# Tuning a minibinder against a Bacillales DNA primase

The target is a DNA primase from Bacillales, or possibly one domain of it. Primases make the short primers that start DNA synthesis. The site is a surface of helices and loops toward the C-terminal end of the sequence.

Target sequence: MNTNTLAALQLFEYGLTPIPLIGKRPIVKNWSKRFLVHPLYKREIINGIPENNNLILFSNKNIGIITGQISNIIVLDLDELKLLPKLKEYGEIPPTWTVKSSRGYHFYFKYMDNIPSTRIWDGIDILADKKMVVAPPSVHPSGQKYYWIKSPKDTELAELPTWLISLIRKSKNKTSSLYKSRKDIERDNSYFELMDYDWIEFYSRHVSNIKGNGIWLNAQCPFHDDQNNSFSFNKEHGGWVCFAGCGKGNSVQFMKKIYNISYREVLDLLEGSDIYA

Starting minibinder, 72 residues: MVEEVIKKYKELVAAGLEEDGNPFKVLFRAQILLIRYVKQLGLPPDSPEGQEIDERLDELFEKSFDEVMASE

Folding the sequences together gives this model.
Amino acid sequence: MNTNTLAALQLFEYGLTPIPLIGKRPIVKNWSKRFLVHPLYKREIINGIPENNNLILFSNKNIGIITGQISNIIVLDLDELKLLPKLKEYGEIPPTWTVKSSRGYHFYFKYMDNIPSTRIWDGIDILADKKMVVAPPSVHPSGQKYYWIKSPKDTELAELPTWLISLIRKSKNKTSSLYKSRKDIERDNSYFELMDYDWIEFYSRHVSNIKGNGIWLNAQCPFHDDQNNSFSFNKEHGGWVCFAGCGKGNSVQFMKKIYNISYREVLDLLEGSDIYA
Amino acid sequence: MVEEVIKKYKELVAAGLEEDGNPFKVLFRAQILLIRYVKQLGLPPDSPEGQEIDERLDELFEKSFDEVMASE
């Protein structure tokens, strides 16, 4: 059995819901909601997660854990080690399941109702419902491995400490500027690189009958009853046009239209990796 | 506040065009940064002010996309 499949099975036996990743990206459709009603089965980890006429395998793929109620956990995602002393000024972090990430730590806690996924500070996130965390033995694109500092074999899963709950609730009232720090700028650049990754993959989730060999590809428009492949998108920059007059724009405007949501909700989807919410 | 949002977008696009040779990538970056700025203002999206901003963003984003498309 493949090493990554065995690792996913072990995470599942700890009560977690694993999903296969390419890099850091979940590849299971509707992953943030799918397993709330129809839980992941052990056989699906071994034999593949069924999706239409395909089986999505863990073999040779990175592993994500869906956070929140689905896995009964909340994760404190510390993305910069320099922030750990500042965080500890508010209280101690109890012994708990801990992963070393490329730039920081993941601290796992028992799930608790009414704790939102949020950012406490730049570089410290709380991952609750509808979020995901990369799990061991995944490899970051830089070649750095995710590994357990304290595994479920080493310690019990701790409850969220009261001081951390207070910080989480206080952070919901915080306002911030678009350019508050150098890390905001660096994160934004990383985000844009991610969104520039694969427009064919992005549009294939929403349109059918993609055809063509050029930079602009044609497809069946999702916005009207299209028999003429009237939708066209650019695989290099993600611009789109419907020649029947349904609209035009980039992926931001496409997401707003296809989901019938506000621009702020589009941003929430892009930042949360929850494309189907 | 709508005027401030429009001014901010034009600044983001202009700054991006000075640094990046791909205008479509500049628009995408500017739109994401602008929406983040609007979100940080704390206006509920279903409020009258939030809906007005969304409508103005529709117009603003479409116009800038048309201008970039016309230059290609």
């Amino acid at each position: 059995m493949n090493t990554n499949t065995l690792a996913a099975l072990q995470l599942f036996e700890y009560g977690l819901t694993p999903i296969p990743l390419i890099g850091k990206r979940p590849i299971v459709k509707n992953w943030s909601k799918r397993f709330l009603v129809h839980p992941l089965y052990k056989r699906e980890i071994i034999n593949g997660i069924p999706e239409n006429n395909n089986l999505i395998l863990f073999s040779n793929k990175n592993i994500g854990i869906i956070t929140g109620q689905i896995s009964n956990i909340i994760v404190l995602d510390l993305d910069e080690l320099k922030l750990l002393p500042k965080l500890k000024e508010y209280g101690e972090i109890p012994p708990t399941w801990t992963v070393k990430s490329s730039r920081g730590y993941h601290f796992y806690f028992k799930y608790m109702d009414n704790i939102p996924s949020t950012r406490i500070w730049d570089g410290i996130d709380i991952l609750a419902d509808k979020k995901m965390v990369v799990a061991p033995p995944s490899v970051h694109p830089s070649g750095q491995k995710y590994y357990w500092i304290k595994s479920p074999k080493d310690t019990e899963l701790a409850e969220l400490p009261t001081w951390l709950i207070s910080l989480i609730r206080k952070s919901k009232n915080k306002t911030s500027s678009l350019y508050k720090s150098r890390k905001d700028i660096e994160r934004d650049n990383s985000y844009f690189e991610l969104m520039d990754y694969d427009w064919i993959e992005f549009y294939s989730r929403h349109v059918s009958n993609i055809k063509g060999n050029g930079i602009w590809l044609n497809a069946q428009c999702p916005f009207h009853d299209d028999q003429n492949n009237s939708f066209s998108f650019n695989k290099e920059h993600g611009g789109w046009v419907c020649f029947a007059g349904c609209g035009k724009g980039n992926s931001v405007q496409f997401m707003k239209k296809i989901y019938n949501i506000s621009y702020r909700e589009v941003l929430d989807l892009l930042e949360g990796s929850d494309i189907y919410a | 506040m709508v005027e401030e949002v429009i001014k901010k977008y034009k600044e983001l696009v202009a700054a991006g065009l000075e640094e990046d040779g791909n205008p479509f990538k500049v628009l995408f970056r500017a739109q994401i940064l602008l929406i983040r700025y609007v979100k940080q203002l704390g206006l509920p999206p279903d409020s009258p002010e939030g809906q007005e901003i969304d409508e103005r963003l529709d117009e603003l984003f479409e116009k800038s996309f048309d201008e970039v498309m016309a230059s290609e």

The binder's second helix lies across the target's Tyr191, Phe192, Met195, Val252 and Leu267, while its third runs past Lys248, Lys256 and Tyr263. All structures and outcomes here are computed predictions, untested by experiment. Every change is to the binder, and each round starts from the best design so far.

Round 1. Pro44Ala and Phe61Gln, when compared with the starting design, produce much looser predicted binding. Position 44, in a loop, only grazes the target's Arg264 either way. On helix 3, Phe61 rests against the target's Gln253 and Tyr263, whereas glutamine keeps only Gln253, and the binder repositions. Losing the ring-to-ring contact is the likelier cause.

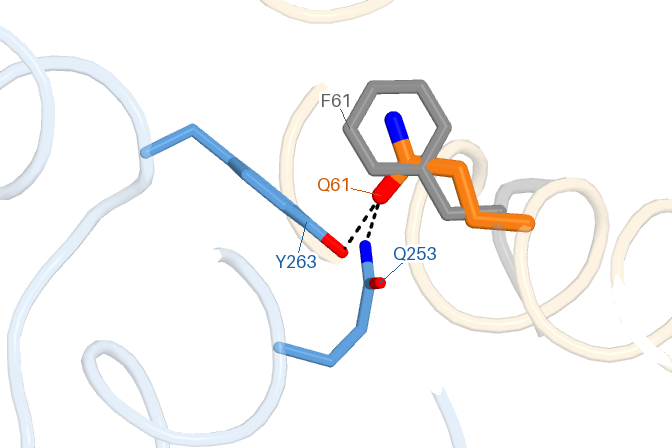
Phe61Gln near the target's Gln253 and Tyr263, with the old binder laid onto the new pose; in close-ups the old side chain is gray, the new one orange and target residues blue. Only one of the repeated predictions is pictured each time, with dashes for its possible hydrogen bonds; the text goes by what most predictions agree on, which may be fewer bonds.

Round 2. Introduced into the starting design, Leu27Val and Ile32Leu produce a predicted gain in binding. Both sit on helix 2, where position 27 has no lasting target contact. Ile32 touches the target's Tyr191 and Phe192; leucine keeps Tyr191 and trades Phe192 for Leu267 and Leu270. Branching farther from the backbone may suit this hydrophobic patch. The binder's Lys25 also reaches Phe192, and its Arg29 and Leu33 reach Tyr191. Both changes carry forward.

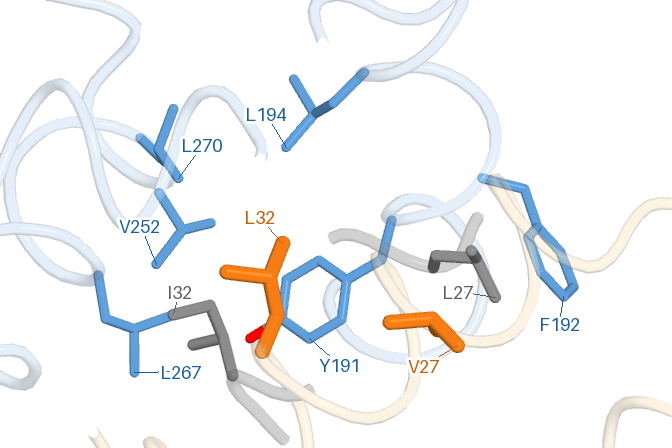
Ile32Leu and Leu27Val, with the target's Tyr191, Phe192, Leu267 and Leu270.

Round 3. The predicted affinity of the Leu33Asp and Asp54Asn variant is lower than that of the best design so far. Leu33, on helix 2, lies against the target's Asp188 and Tyr191, but aspartate only brushes Tyr191. Asp54, on helix 3, forms a salt bridge with the target's Lys256, touches Ser262 and hydrogen bonds to the Tyr263 backbone. Neutral asparagine keeps just a faint contact with Tyr263, and the binder moves. Either loss could be responsible.

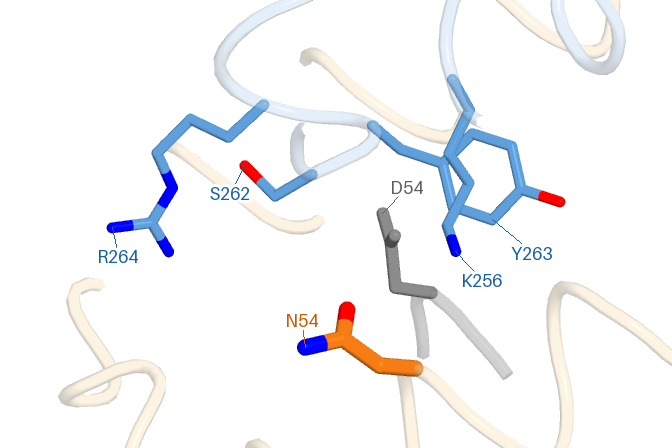
Asp54Asn beside the target's Lys256, Ser262 and Tyr263.

Round 4. Grafting Asp20Phe and Leu57Glu onto the best design so far improves its modelled grip. Asp20, in a loop, has no stable contact, while phenylalanine reaches the target's Phe192, plausibly extending the nonpolar interface. Position 57, on helix 3, touches the target's Tyr263 as either residue. The binder's Arg29 also gains a hydrogen bond to the backbone of the target's Asp188, and Arg36 forms a salt bridge with that aspartate. Both changes carry forward, their separate effects unknown.

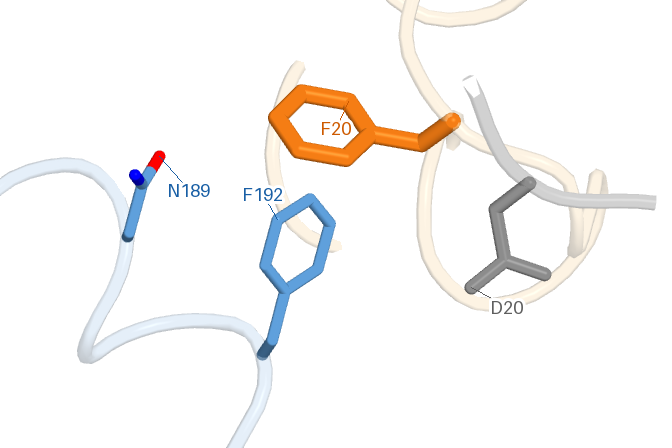
Asp20Phe with the target's Asn189 and Phe192.

Round 5. Leu32Phe and Asp58Asn, compared with the best design so far, give looser predicted binding. Phe32 keeps the target's Tyr191, Val252 and Leu270 but swaps Leu267 for Leu194. On helix 3, Asn58 retains the hydrogen bond to the target's Tyr263 but lacks aspartate's salt bridge with Lys256. The missing charge may be the cost, although the bulkier ring could contribute.

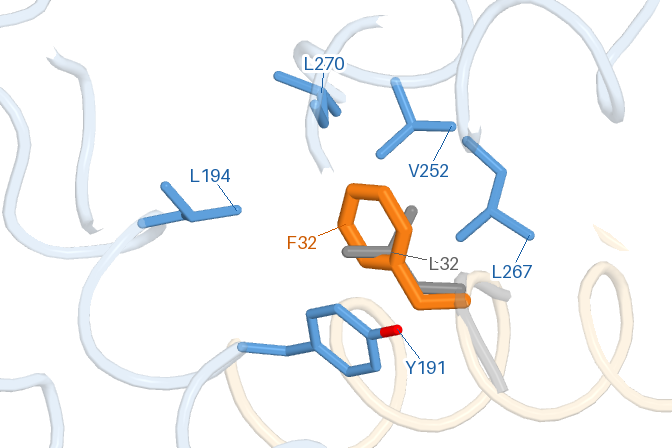
Leu32Phe among the target's Tyr191, Leu194, Val252, Leu267 and Leu270.

Round 6. Introduced into the best design so far, Leu33Tyr and Phe61Thr produce a large predicted loss in binding. The variant cannot be placed reliably, so its contacts are unknown. Leu33 had covered the target's Asp188 and Tyr191, and Phe61 its Gln253 and Tyr263. As in round 1, a smaller polar residue at 61 may leave Tyr263 poorly covered.

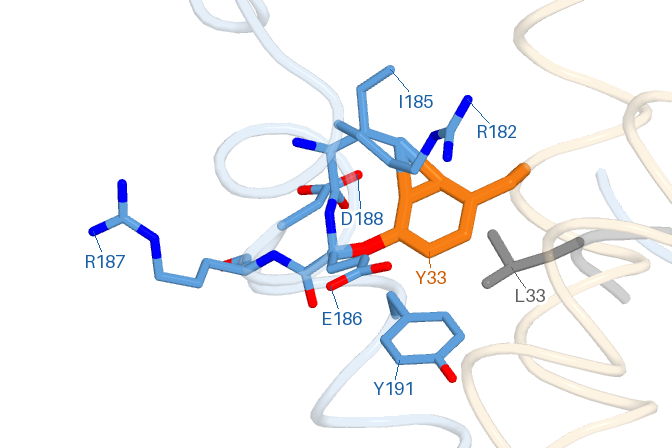
Leu33Tyr near the target's Arg187, Asp188 and Tyr191.

Round 7. With Arg36Pro and Asp58Glu, the expected affinity is far below that of the best design so far. No dependable arrangement emerges. Arg36, though near the target's like-charged Arg187, had paired with Asp188, hydrogen bonded to Tyr191 and touched Leu267. Proline offers no such polar interactions and probably distorts helix 2. Glutamate keeps the charge at 58 but adds length, with an effect that cannot be separated.

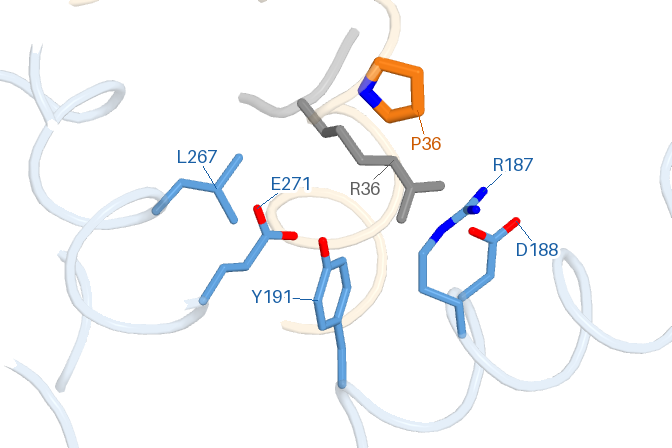
Arg36Pro, laid onto the earlier design's pose, with the target's Arg187, Asp188, Tyr191 and Leu267.

Round 8. Grafting Arg29Val and Leu33Tyr onto the best design so far loosens its computed grip. Val29, on helix 2, still touches the target's Tyr191 and Phe192 but cannot make arginine's hydrogen bonds to Asn189 and the Asp188 backbone. Tyr33 keeps leucine's partners, adds Arg187 and hydrogen bonds to Asp188. Tyrosine can therefore fit here, which casts suspicion on position 29, and on position 61 in round 6.

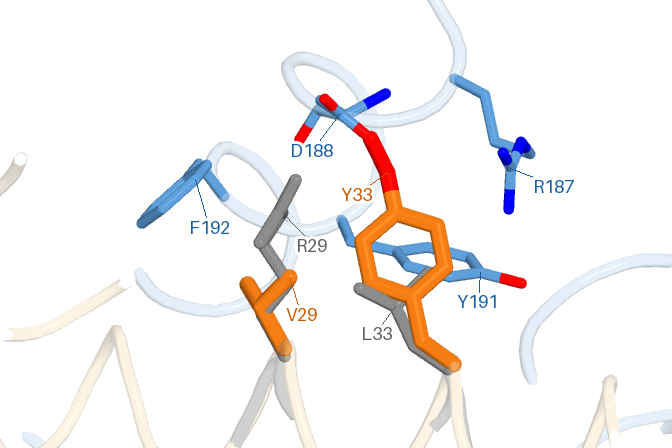
Arg29Val and Leu33Tyr with the target's Arg187, Asp188, Tyr191 and Phe192, the old binder laid onto the new pose.

Round 9. Leu33Asp and Ile35Ala produce much looser predicted binding than the best design so far. The binder's position becomes uncertain. Ile35, on helix 2, had filled space against the target's Tyr263 and Leu267, which alanine is probably too short to reach. Asp33 would also bring a negative charge close to the target's Asp188.

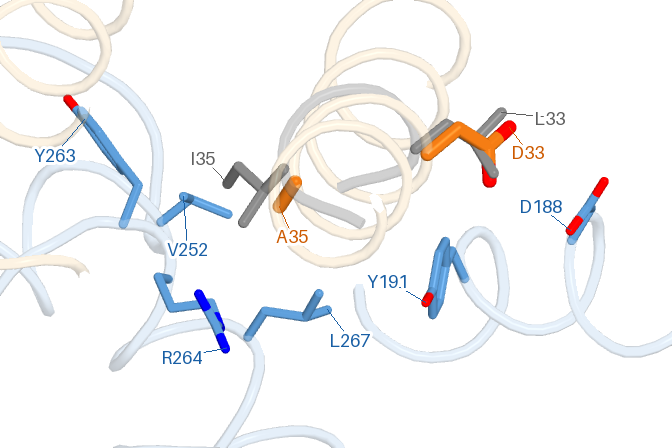
Ile35Ala and Leu33Asp, laid onto the earlier design's pose, with the target's Asp188, Tyr191, Tyr263 and Leu267.

Round 10. Introduced into the best design so far, Phe20Asn and Lys25Pro bring a steep loss in modelled binding. No trustworthy complex results. Both original residues had touched the target's Phe192, and Lys25 also met Met195 and formed a salt bridge with Asp196. The changes remove a ring and a charge, and proline may unsettle helix 2.

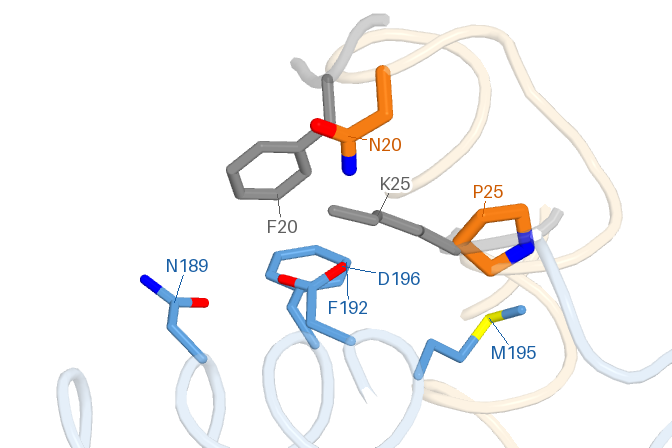
Lys25Pro and Phe20Asn, laid onto the earlier design's pose, with the target's Phe192, Met195 and Asp196.

Round 11. The Asp58Gln and Phe65Ala variant's predicted affinity is much lower than that of the best design so far. Gln58 keeps the hydrogen bond to the target's Tyr263 but loses the Lys256 salt bridge. Phe65 lies along the target's Gly239, Lys248 and Gly249, while alanine holds none of them. The binder's Glu62 and Asp66 also release Lys248, and Met69 leaves Trp216, suggesting that the ring secures this end of helix 3.

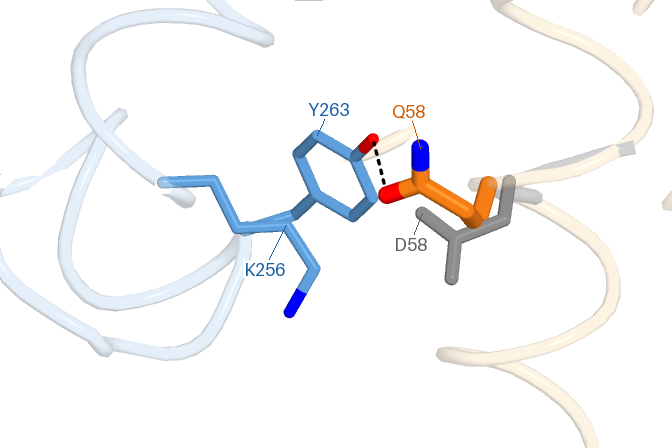
Asp58Gln with the target's Lys256 and Tyr263, the old binder laid onto the new pose.

Round 12. Grafting Phe28Glu and Leu33Phe onto the best design so far greatly loosens its predicted grip. Phe28, on helix 2, nestles against the target's Leu194, Met195 and Val252. Glutamate only skims His237, Asn250 and Ser251, probably because a charge is costly in that nonpolar patch. Phe33 finds no lasting partner, and the displaced binder loses Phe20's contact with the target's Phe192.

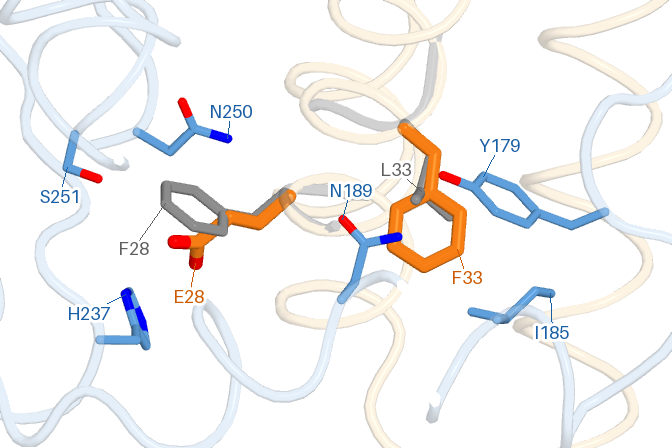
Phe28Glu and Leu33Phe with the target's Asn189, His237, Asn250 and Ser251, the old binder laid onto the new pose.

Round 13. Phe28Leu and Leu43Ile, compared with the best design so far, produce roughly equivalent predicted binding. Leu28 gives up the target's Leu194 but keeps Met195 and Val252, so hydrophobicity seems to matter more here than aromaticity. Loop position 43 hydrogen bonds to the target's Arg264 through its backbone, which isoleucine does too. Neither change carries forward.

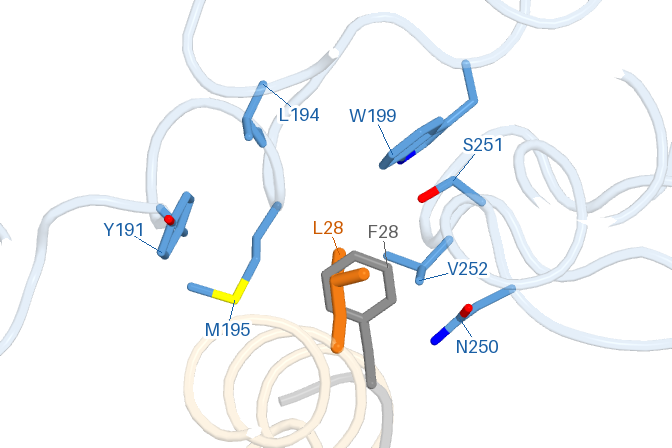
Phe28Leu beside the target's Leu194, Met195 and Val252.

Round 14. Introduced into the best design so far, Arg29Lys and Asp66Asn produce a large computed loss in binding. Lys29 touches the target's Tyr191 and Leu194 but loses Phe192 and arginine's hydrogen bonds, so positive charge alone may not suffice. Asn66, on helix 3, forfeits the salt bridge with the target's Lys248. The binder settles differently, and its Phe20 and Lys25 leave Phe192.

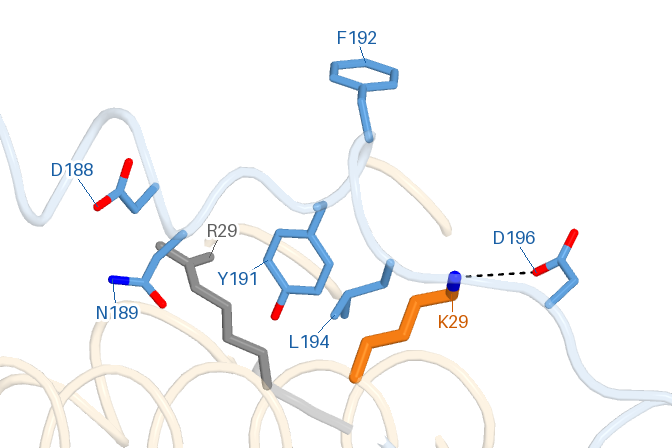
Arg29Lys with the target's Asp188, Asn189, Tyr191, Phe192 and Leu194.

Round 15. With Pro45Ala and Asp54Val, predicted affinity is far lower than for the best design so far. The complex is too uncertain to read. Pro45, in a loop, had leaned on the target's Arg264. Valine cannot reproduce Asp54's bonds to the target's Lys256 and Tyr263 backbone, which, with round 3, suggests that the carboxylate matters.

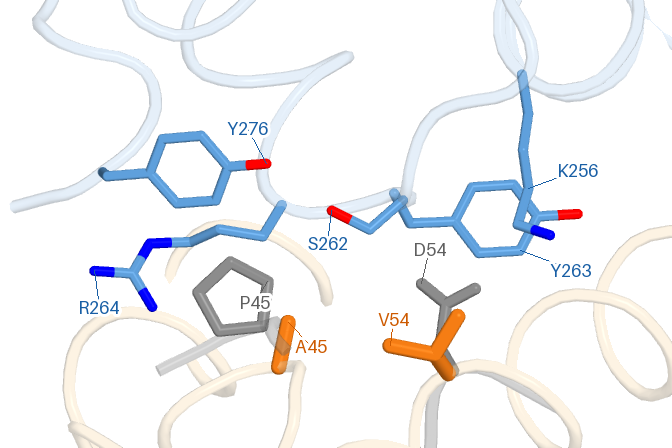
Asp54Val and Pro45Ala, laid onto the earlier design's pose, with the target's Lys256, Ser262, Tyr263 and Arg264.

Round 16. Grafting Phe24Asn and Arg29Ile onto the best design so far sharply loosens its expected grip. On helix 2, Asn24 loses phenylalanine's contact with the target's His237. Ile29 keeps only the target's Tyr191, and the binder shifts. Like valine and lysine, isoleucine fails to supply arginine's hydrogen bonds, though the lost ring may matter too.

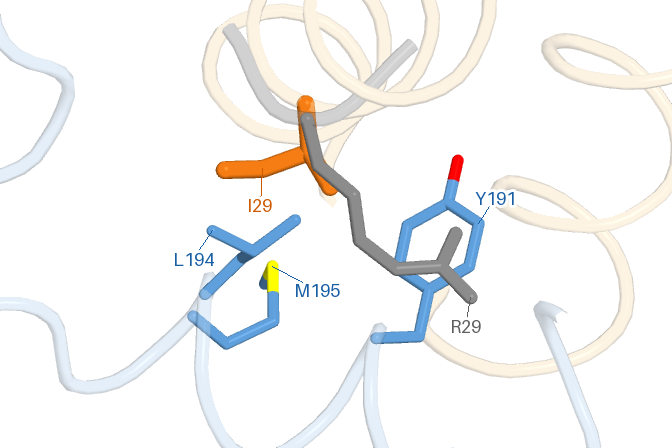
Arg29Ile with the target's Tyr191, Leu194 and Met195, the old binder laid onto the new pose.

The best design overall comes from round 4 and carries Asp20Phe, Leu27Val, Ile32Leu and Leu57Glu. It is predicted to bind far better than the start, with a confidently modelled interface.

Final sequence: MVEEVIKKYKELVAAGLEEFGNPFKVVFRAQLLLIRYVKQLGLPPDSPEGQEIDEREDELFEKSFDEVMASE

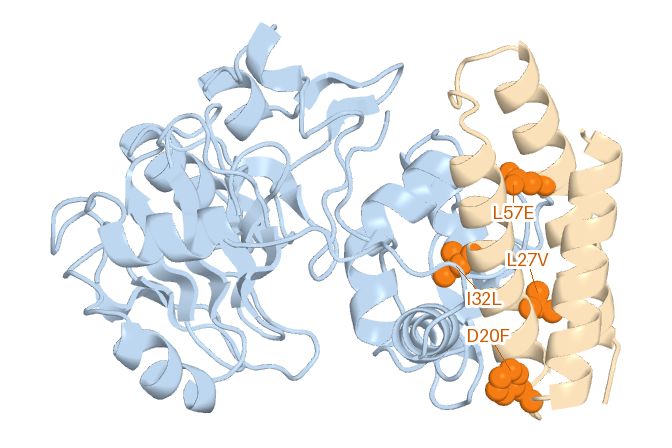
The final complex, with the target pale blue, the binder pale orange and side chains that differ from the start as orange spheres.

Because the changes come in pairs, each position's role is an inference. The predictions favor a hydrophobic face on helix 2: phenylalanine or leucine at 28 against the target's Met195 and Val252, Leu32 against Tyr191, Leu267 and Leu270, Leu33 against Tyr191, and Ile35 against Tyr263 and Leu267. They also favor binder rings at 20, 24, 61 and 65, facing the target's Phe192, His237, Tyr263 and Gly239 respectively.

Around these, the predictions favor matched polar partners: the binder's Arg29 and Arg36 for the target's Asp188, Lys25 for Asp196, Asp54 and Asp58 for Lys256, and Asp66 for Lys248. They argue against prolines in helix 2, acids at 28 or 33, neutralizing those binder aspartates, and replacing the contacting rings with small or polar side chains.